Reshaping a nanobody against a ribosome hibernation promotion factor

The binder covers a helix of the target and the strands beside it, a surface where charged and polar side chains surround a hydrophobic patch. The target is a ribosome hibernation promotion factor from Spirochaetota, possibly a single domain of it. All structures and binding outcomes here come from computer prediction, with nothing measured in the laboratory.

Target: MTVRGIRYNPSDETREFLDKKLQKLQFAEGYLHDLDIVMTRETEGQGFHLDAKLHFSWGTIKMVSYDCYELYEGIELLTDKIEATARKEKSKIKEH

Starting nanobody: EVQLVESGGGLVQAGGSLRLSCVASGIGIKFAIMAWYRQPPGNERDWVATIGFTTIDYADSVKGRFTVSRDNAKNTLYLQMNSLEPEDTATYYCWDYLNKIWGQGTLVTVSS

Modelled complex:
Amino acid sequence: MTVRGIRYNPSDETREFLDKKLQKLQFAEGYLHDLDIVMTRETEGQGFHLDAKLHFSWGTIKMVSYDCYELYEGIELLTDKIEATARKEKSKIKEH
Amino acid sequence: EVQLVESGGGLVQAGGSLRLSCVASGIGIKFAIMAWYRQPPGNERDWVATIGFTTIDYADSVKGRFTVSRDNAKNTLYLQMNSLEPEDTATYYCWDYLNKIWGQGTLVTVSS
Repeated sequence: MTVRGIRYNPSDETREFLDKKLQKLQFAEGYLHDLDIVMTRETEGQGFHLDAKLHFSWGTIKMVSYDCYELYEGIELLTDKIEATARKEKSKIKEH
Repeated sequence: EVQLVESGGGLVQAGGSLRLSCVASGIGIKFAIMAWYRQPPGNERDWVATIGFTTIDYADSVKGRFTVSRDNAKNTLYLQMNSLEPEDTATYYCWDYLNKIWGQGTLVTVSS
């Protein structure tokens, strides 16, 4: 699992905020093996592009992303998208 | 039911080492924010260390001597305590941030 920045170095406070939001993923602990997050500061303006790479125990890899002006709002919405994606992927294997 | 159960405490000579365990049930620890606290006799609980998914942090008084870690397969949080001093004598508790749950504690006594 990694959290890194491109043109941005995530502070301790940013990492703590992310960790607080990731606690909502407790339901997926048994099958979301790994999570990689990249926070890219845009070259123009004040925004960020957030990427997440989800590694599932059955080998599937899923990518989600989010564009934002406010980093902490973007992190919250990205983690919501991660949660929704994990629930969706679990539903696919549960049916079979 | 969420439960945290600490173990591994005991009597140890100054300079010695102990490893404490905190076994969680009813909650997974992979994405949890968890902490170790300690309560010296007759005093308030003091923060020792915190571990999250991307962060680890220590109180200044234990940096370089204590290491927090976890084993996700065993759903267990660890505190490795090295170079123990009599001032480390306390009941040690693990804590889960999200659910606000304490363990019952394990006593560590460091003799000079």

Numbering runs sequentially along each chain and follows no antibody scheme. Swaps are always in the binder, and each trial is compared with the current lead, initially the starting nanobody.

1. What happens when K30R, T54F and I56T are made together? In CDR1, K30 holds target E29 and the L32 backbone. In CDR2, T54 touches target V3 and hydrogen-bonds to R15 and D19, while I56 has no lasting partner. The variant is predicted to bind more weakly and is dropped. R30 bonds to the target's H33 backbone instead of L32, F54 reaches L18 and L22, and T56 stays unengaged. Binder I33 loses its backbone bond to target Q23, but no single swap can be blamed.

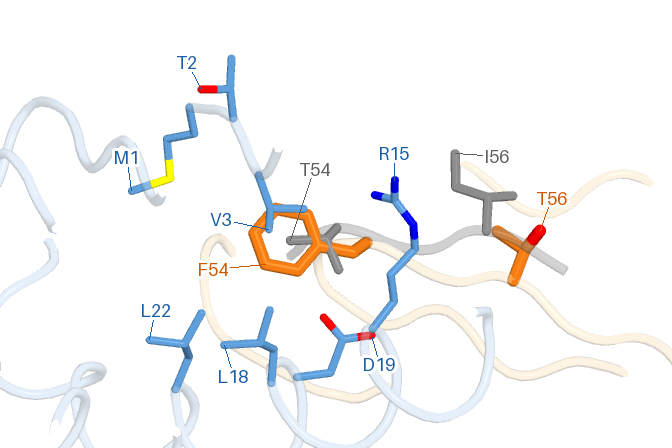
T54F and I56T near target V3, L18, D19 and L22, with old side chains gray, new ones orange and target residues blue. Only one of the repeated predictions is pictured each time, with dashes for its possible hydrogen bonds; only those that persist from model to model count as bonds in the text.

2. How does G52N fare in CDR2, where glycine only grazes target D19? It is predicted to be severely damaging and is discarded. No reliable binding arrangement emerges. The loop may need glycine's small size or flexibility beside the helix.

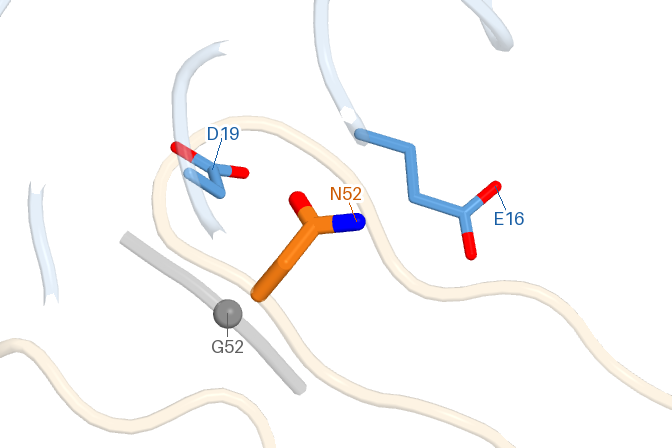
G52N with target E16 and D19.

3. What do A32G, F53S and L98R do? A32 in CDR1 brushes target Q23 and Q26, F53 in CDR2 lies against M1, L22 and L35, and L98 in CDR3 touches Q23. Together they are expected to reduce affinity, so the lead stands. G32 remains peripheral and R98 bonds to the Q23 backbone, while S53 keeps only a backbone bond to D19. Losing the ring's hydrophobic contacts is a plausible cause, though it is not tested alone.

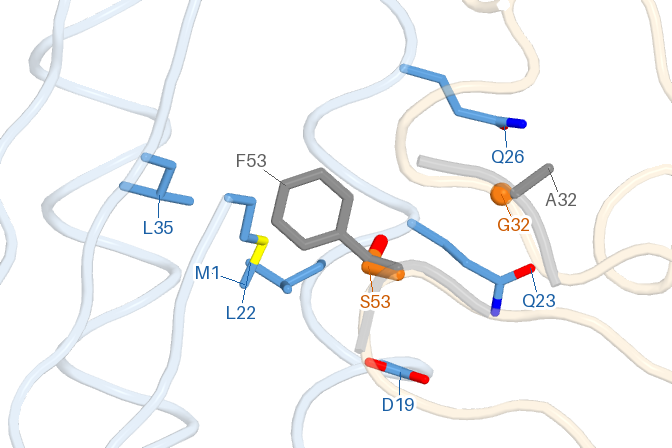
F53S and A32G among target M1, L22, Q23, Q26 and L35.

4. What comes of I29W, at a CDR1 position that bonds to target E29 through its backbone? Binding is predicted to be weaker, and isoleucine stays. The variant cannot be placed with confidence, so contacts offer no explanation. Tryptophan's bulk may disturb the loop.

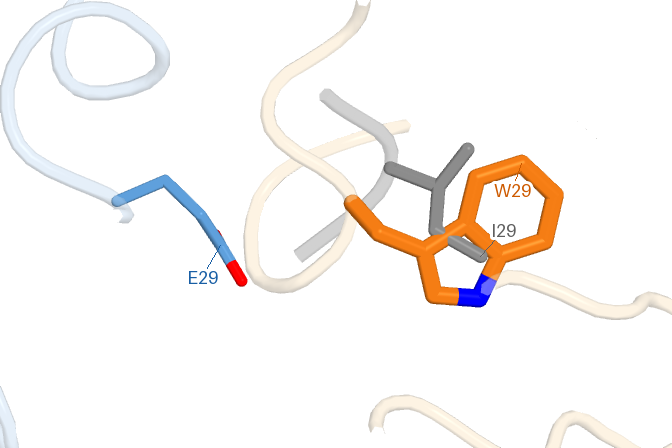
I29W beside target E29.

5. What does a hydroxyl change in F53Y? The old ring rests on target M1, L22 and L35, with its backbone bonded to D19. The swap is predicted to be advantageous and becomes the current lead. Y53 keeps those contacts and adds hydrogen bonds to target D34 and the L35 backbone. Tyrosine probably suits a hydrophobic patch with polar partners at its edge.

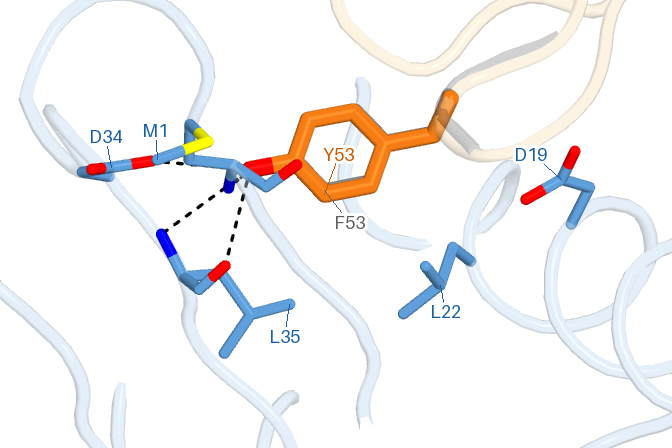
F53Y with target M1, L22, D34 and L35.

6. How do G28A, I33F and D96I work out? G28 in CDR1 skims target Q26 and E29, and D96 in CDR3 skims Q26. I33 in CDR1 nestles against D19, K20 and Q23. The combination is expected to reduce affinity sharply and is set aside. There is no dependable model of the complex. Crowding at 28 or 33 is possible, but the swaps cannot be separated.

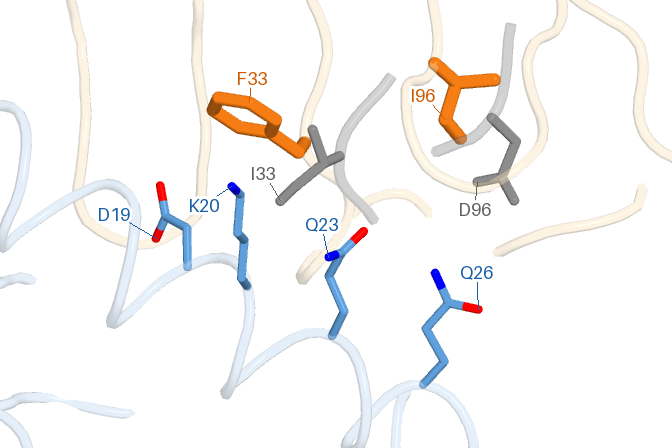
I33F and D96I near target D19, K20, Q23 and Q26.

7. And I33W alone? Isoleucine here touches target D19, K20 and Q23 and makes a backbone bond to Q23. The variant is predicted to bind far more weakly, leaving the lead unchanged. W33 still meets K20 and Q23 but gives up D19 and the bond, and binder F31 loses target L22. The large ring seems to unseat its neighbours.

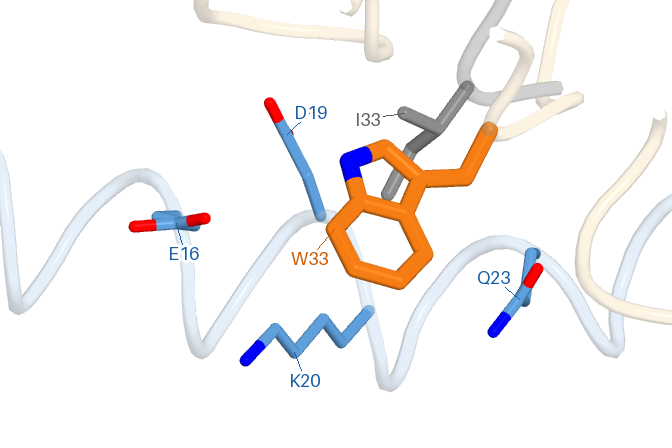
I33W with target E16, D19, K20 and Q23.

8. What follows from I33H, T55S and D96N? I33 sits on the helix as before, T55 in CDR2 touches target R15 and E16 and bonds to D19, and D96 lightly meets Q26. The set is predicted to be damaging and is not kept. H33 gains a hydrogen bond to E16 but loses D19 and the Q23 backbone bond, S55 lets go of E16, and N96 has no regular partner. Binder F31 again leaves target L22, hinting that rings fit poorly at 33, although the other swaps may contribute.

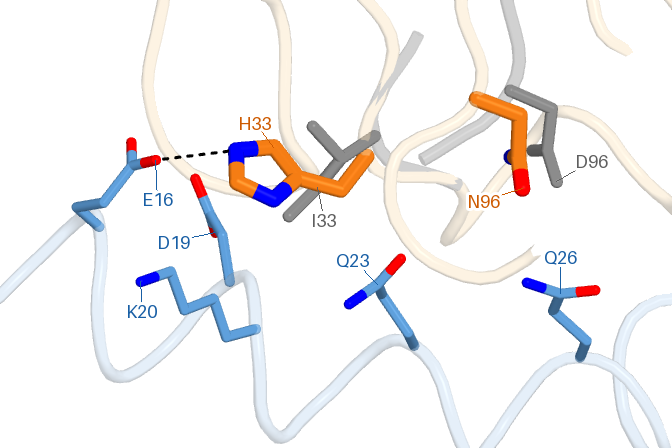
I33H and D96N near target E16, K20, Q23 and Q26.

9. Where do F31P, Y53F and D96S take the design? F31 in CDR1 covers target L22, L25, E29 and L32, Y53 bonds to D34 and L35, and D96 grazes Q26. Much weaker binding is predicted, and the variant is dropped without a trustworthy placement. Y53F undoes an earlier gain, and proline removes both a ring and a backbone hydrogen-bond donor, so both may hurt.

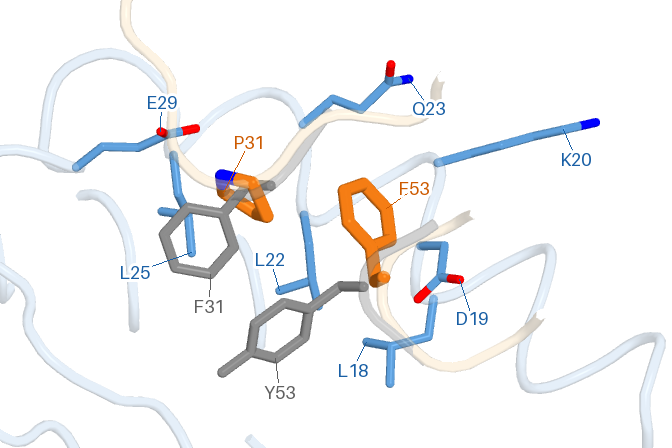
Y53F and F31P, laid onto the earlier design's pose, near target D19, L22, L25 and E29.

10. What does T54F do by itself? Threonine touches target V3 and hydrogen-bonds to D19 and the R15 backbone. The swap is expected to enhance affinity and joins the lead. F54 keeps the backbone bond to D19 and spreads across target M1, T2, V3, L18, L22 and I37. Burying this largely hydrophobic surface apparently outweighs the lost polar bonds. The loss in trial 1 may therefore stem from K30R or I56T, though that design also lacked Y53.

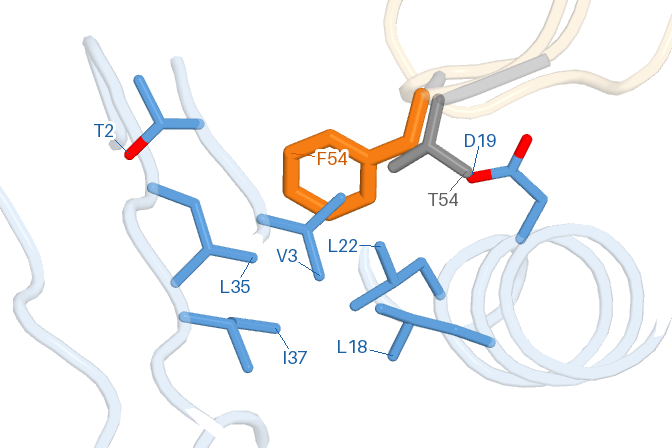
T54F among target T2, V3, L18, L22 and I37.

11. How does L98T fare, given that leucine leans on target Q23? This variant is predicted to bind more weakly, so leucine remains. T98 touches and hydrogen-bonds to Q23, but binder I33 loses its own bond to that residue, as it did in the variant carrying R98. The new bond may simply displace a more useful one.

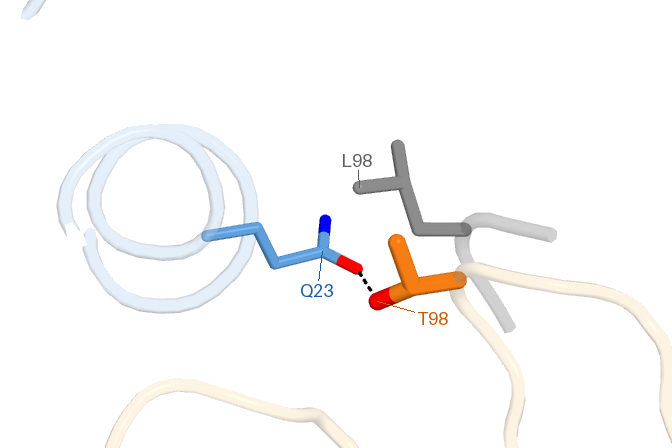
L98T beside target Q23.

12. What about G28S, K30S and G52T? G28 is at the fringe of target Q26 and E29, G52 at the fringe of D19, and K30 grips E29 and the backbones of L32 and H33. The swaps are predicted to be highly damaging and are discarded. No credible complex is obtained. Replacing G52 was already costly alone, but any of these swaps could contribute.

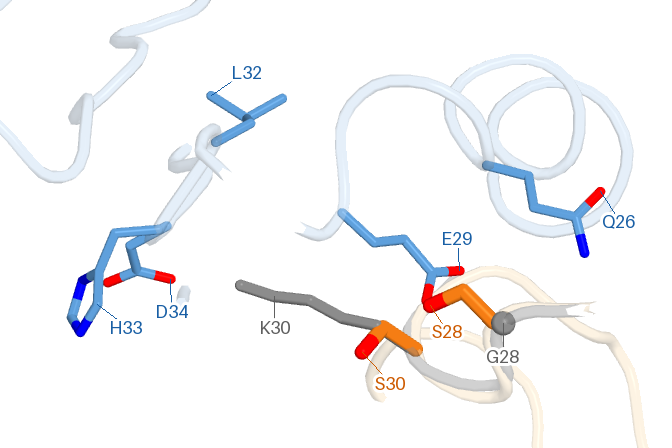
K30S and G28S, laid onto the earlier design's pose, near target Q26, E29, L32 and H33.

13. What results from T55H, D57S and N99R? T55 touches target R15 and E16 and bonds to D19. D57 in CDR2 holds a negative charge near the likewise negative E16, and N99 in CDR3 has no consistent partner. The variant is predicted to bind more tightly and takes over as the current lead. H55 reaches target D12 and bonds to E16, keeping only the backbone bond to D19. S57 removes the like-charge pairing, and R99 bonds to target Q26, while binder L98 leaves Q23. Better polar matching is a likely reason, but the credit cannot be divided.

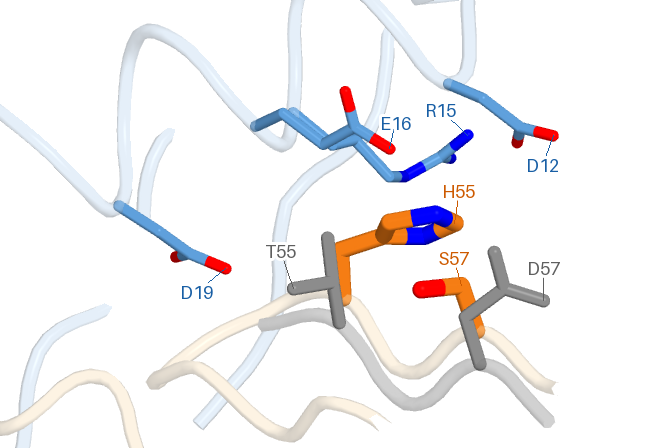
T55H and D57S near target D12, R15, E16 and D19.

14. What is the effect of G28L, F31L and F54V? G28 hardly meets the target, F31 covers its L22, L25, E29 and L32, and F54 lies in the patch around L18 and I37. They are expected to reduce affinity greatly and are not adopted. L28 now touches E29, but L31 loses L22 and L32, and V54 loses M1, L22 and I37. Poorer hydrophobic coverage may matter, as may the bulk at 28.

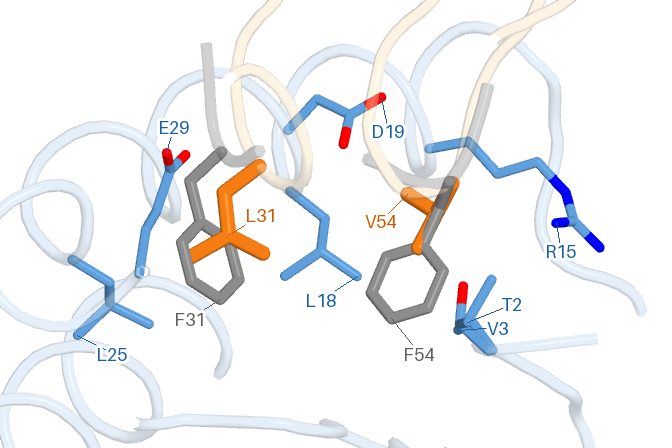
F54V and F31L near target V3, R15, L18, L25 and E29.

15. What does G28L do alone, replacing a glycine that just brushes target Q26 and E29? It is predicted to be strongly damaging, and glycine stays. L28 touches E29 and bonds to it through the backbone, but binder I29 and K30 lose their hold on E29. Leucine probably rearranges CDR1, which could by itself account for the previous trial's loss.

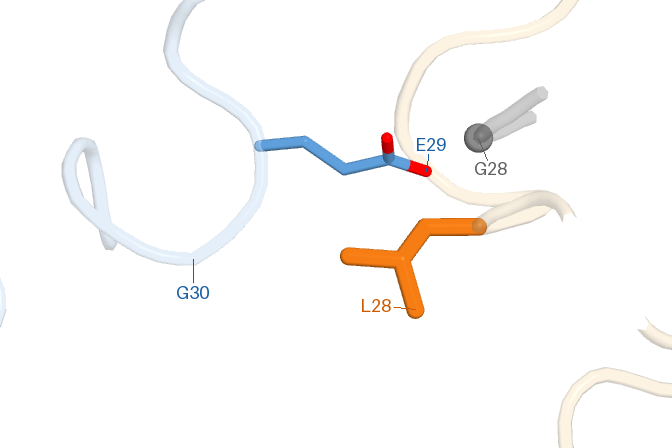
G28L beside target E29 and G30.

16. How does a hydroxyl play out in F31Y? Phenylalanine contacts target L22, L25, E29 and L32, with a backbone bond to E29. Weaker binding is predicted, and the lead holds. Y31 gains Q26 and a bond to the L32 backbone but leaves L22, and both it and binder I29 lose their backbone bonds to E29. Accommodating the hydroxyl seems to pull the ring out of place.

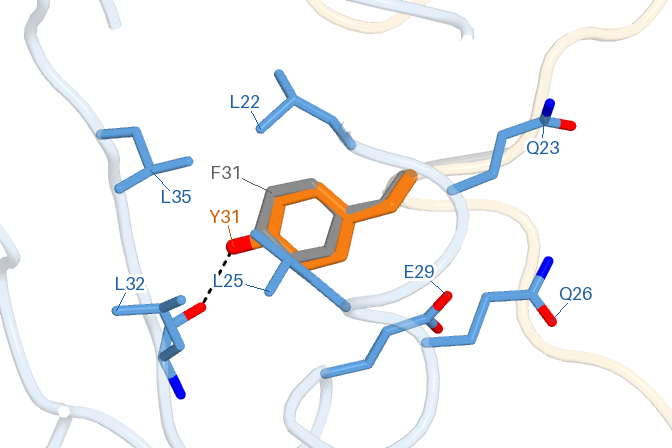
F31Y among target L22, L25, Q26, E29 and L32.

17. What happens with F54N, where the ring covers target M1, T2, V3, L18, L22 and I37? The swap is expected to reduce affinity steeply and is not kept. N54 hydrogen-bonds to R15 and D19 but retains only V3 from that patch. As the comparison with threonine suggests, polar bonds seem a poor substitute for hydrophobic burial here.

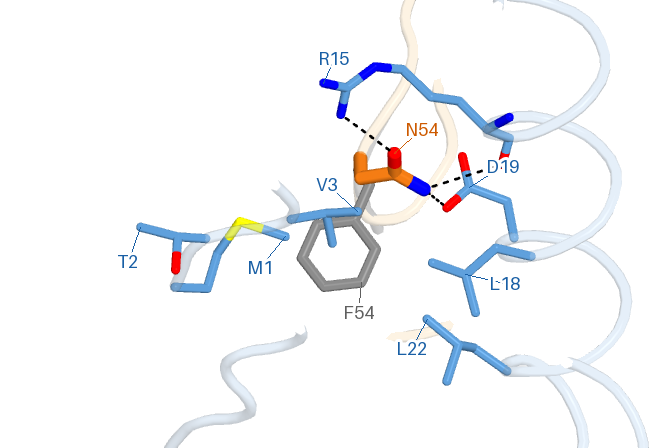
F54N with target V3, R15, L18, D19 and L22.

The best design is the lead from trial 13, carrying F53Y, T54F, T55H, D57S and N99R. Its interface is modelled with confidence, and it is predicted to bind far more tightly than the starting nanobody.

Final nanobody: EVQLVESGGGLVQAGGSLRLSCVASGIGIKFAIMAWYRQPPGNERDWVATIGYFHISYADSVKGRFTVSRDNAKNTLYLQMNSLEPEDTATYYCWDYLRKIWGQGTLVTVSS

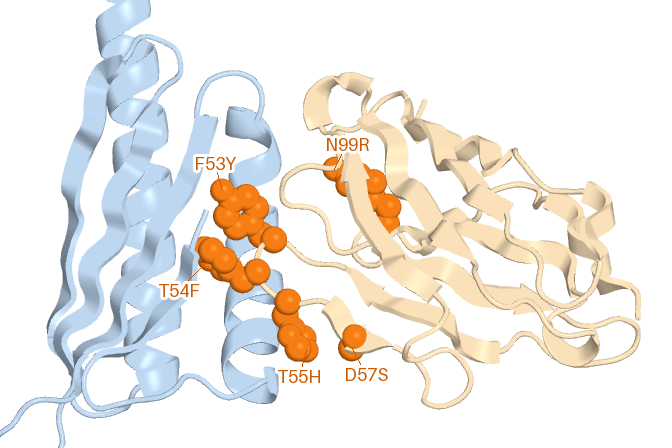
The whole final complex, with the target pale blue, the binder pale orange and side chains that differ from the start as orange spheres.

What does this target want from a binder? The predictions favor aromatic side chains over the hydrophobic surface around target L22: phenylalanine at binder positions 31 and 54, and tyrosine at 53, where a hydroxyl can bond to the neighbouring strand. They favor isoleucine at 33 against the helix, and preserving the backbone bonds from CDR1 to target E29 and from CDR2 to target D19. At the rim they favor H55, an uncharged residue at 57 and R99, tested only as a group.

The predictions argue against replacing binder G28 or G52, putting rings at 29 or 33, and shrinking the aromatic side chains. They also disfavor new hydrogen bonds that cost established contacts, as with Y31, N54 and T98.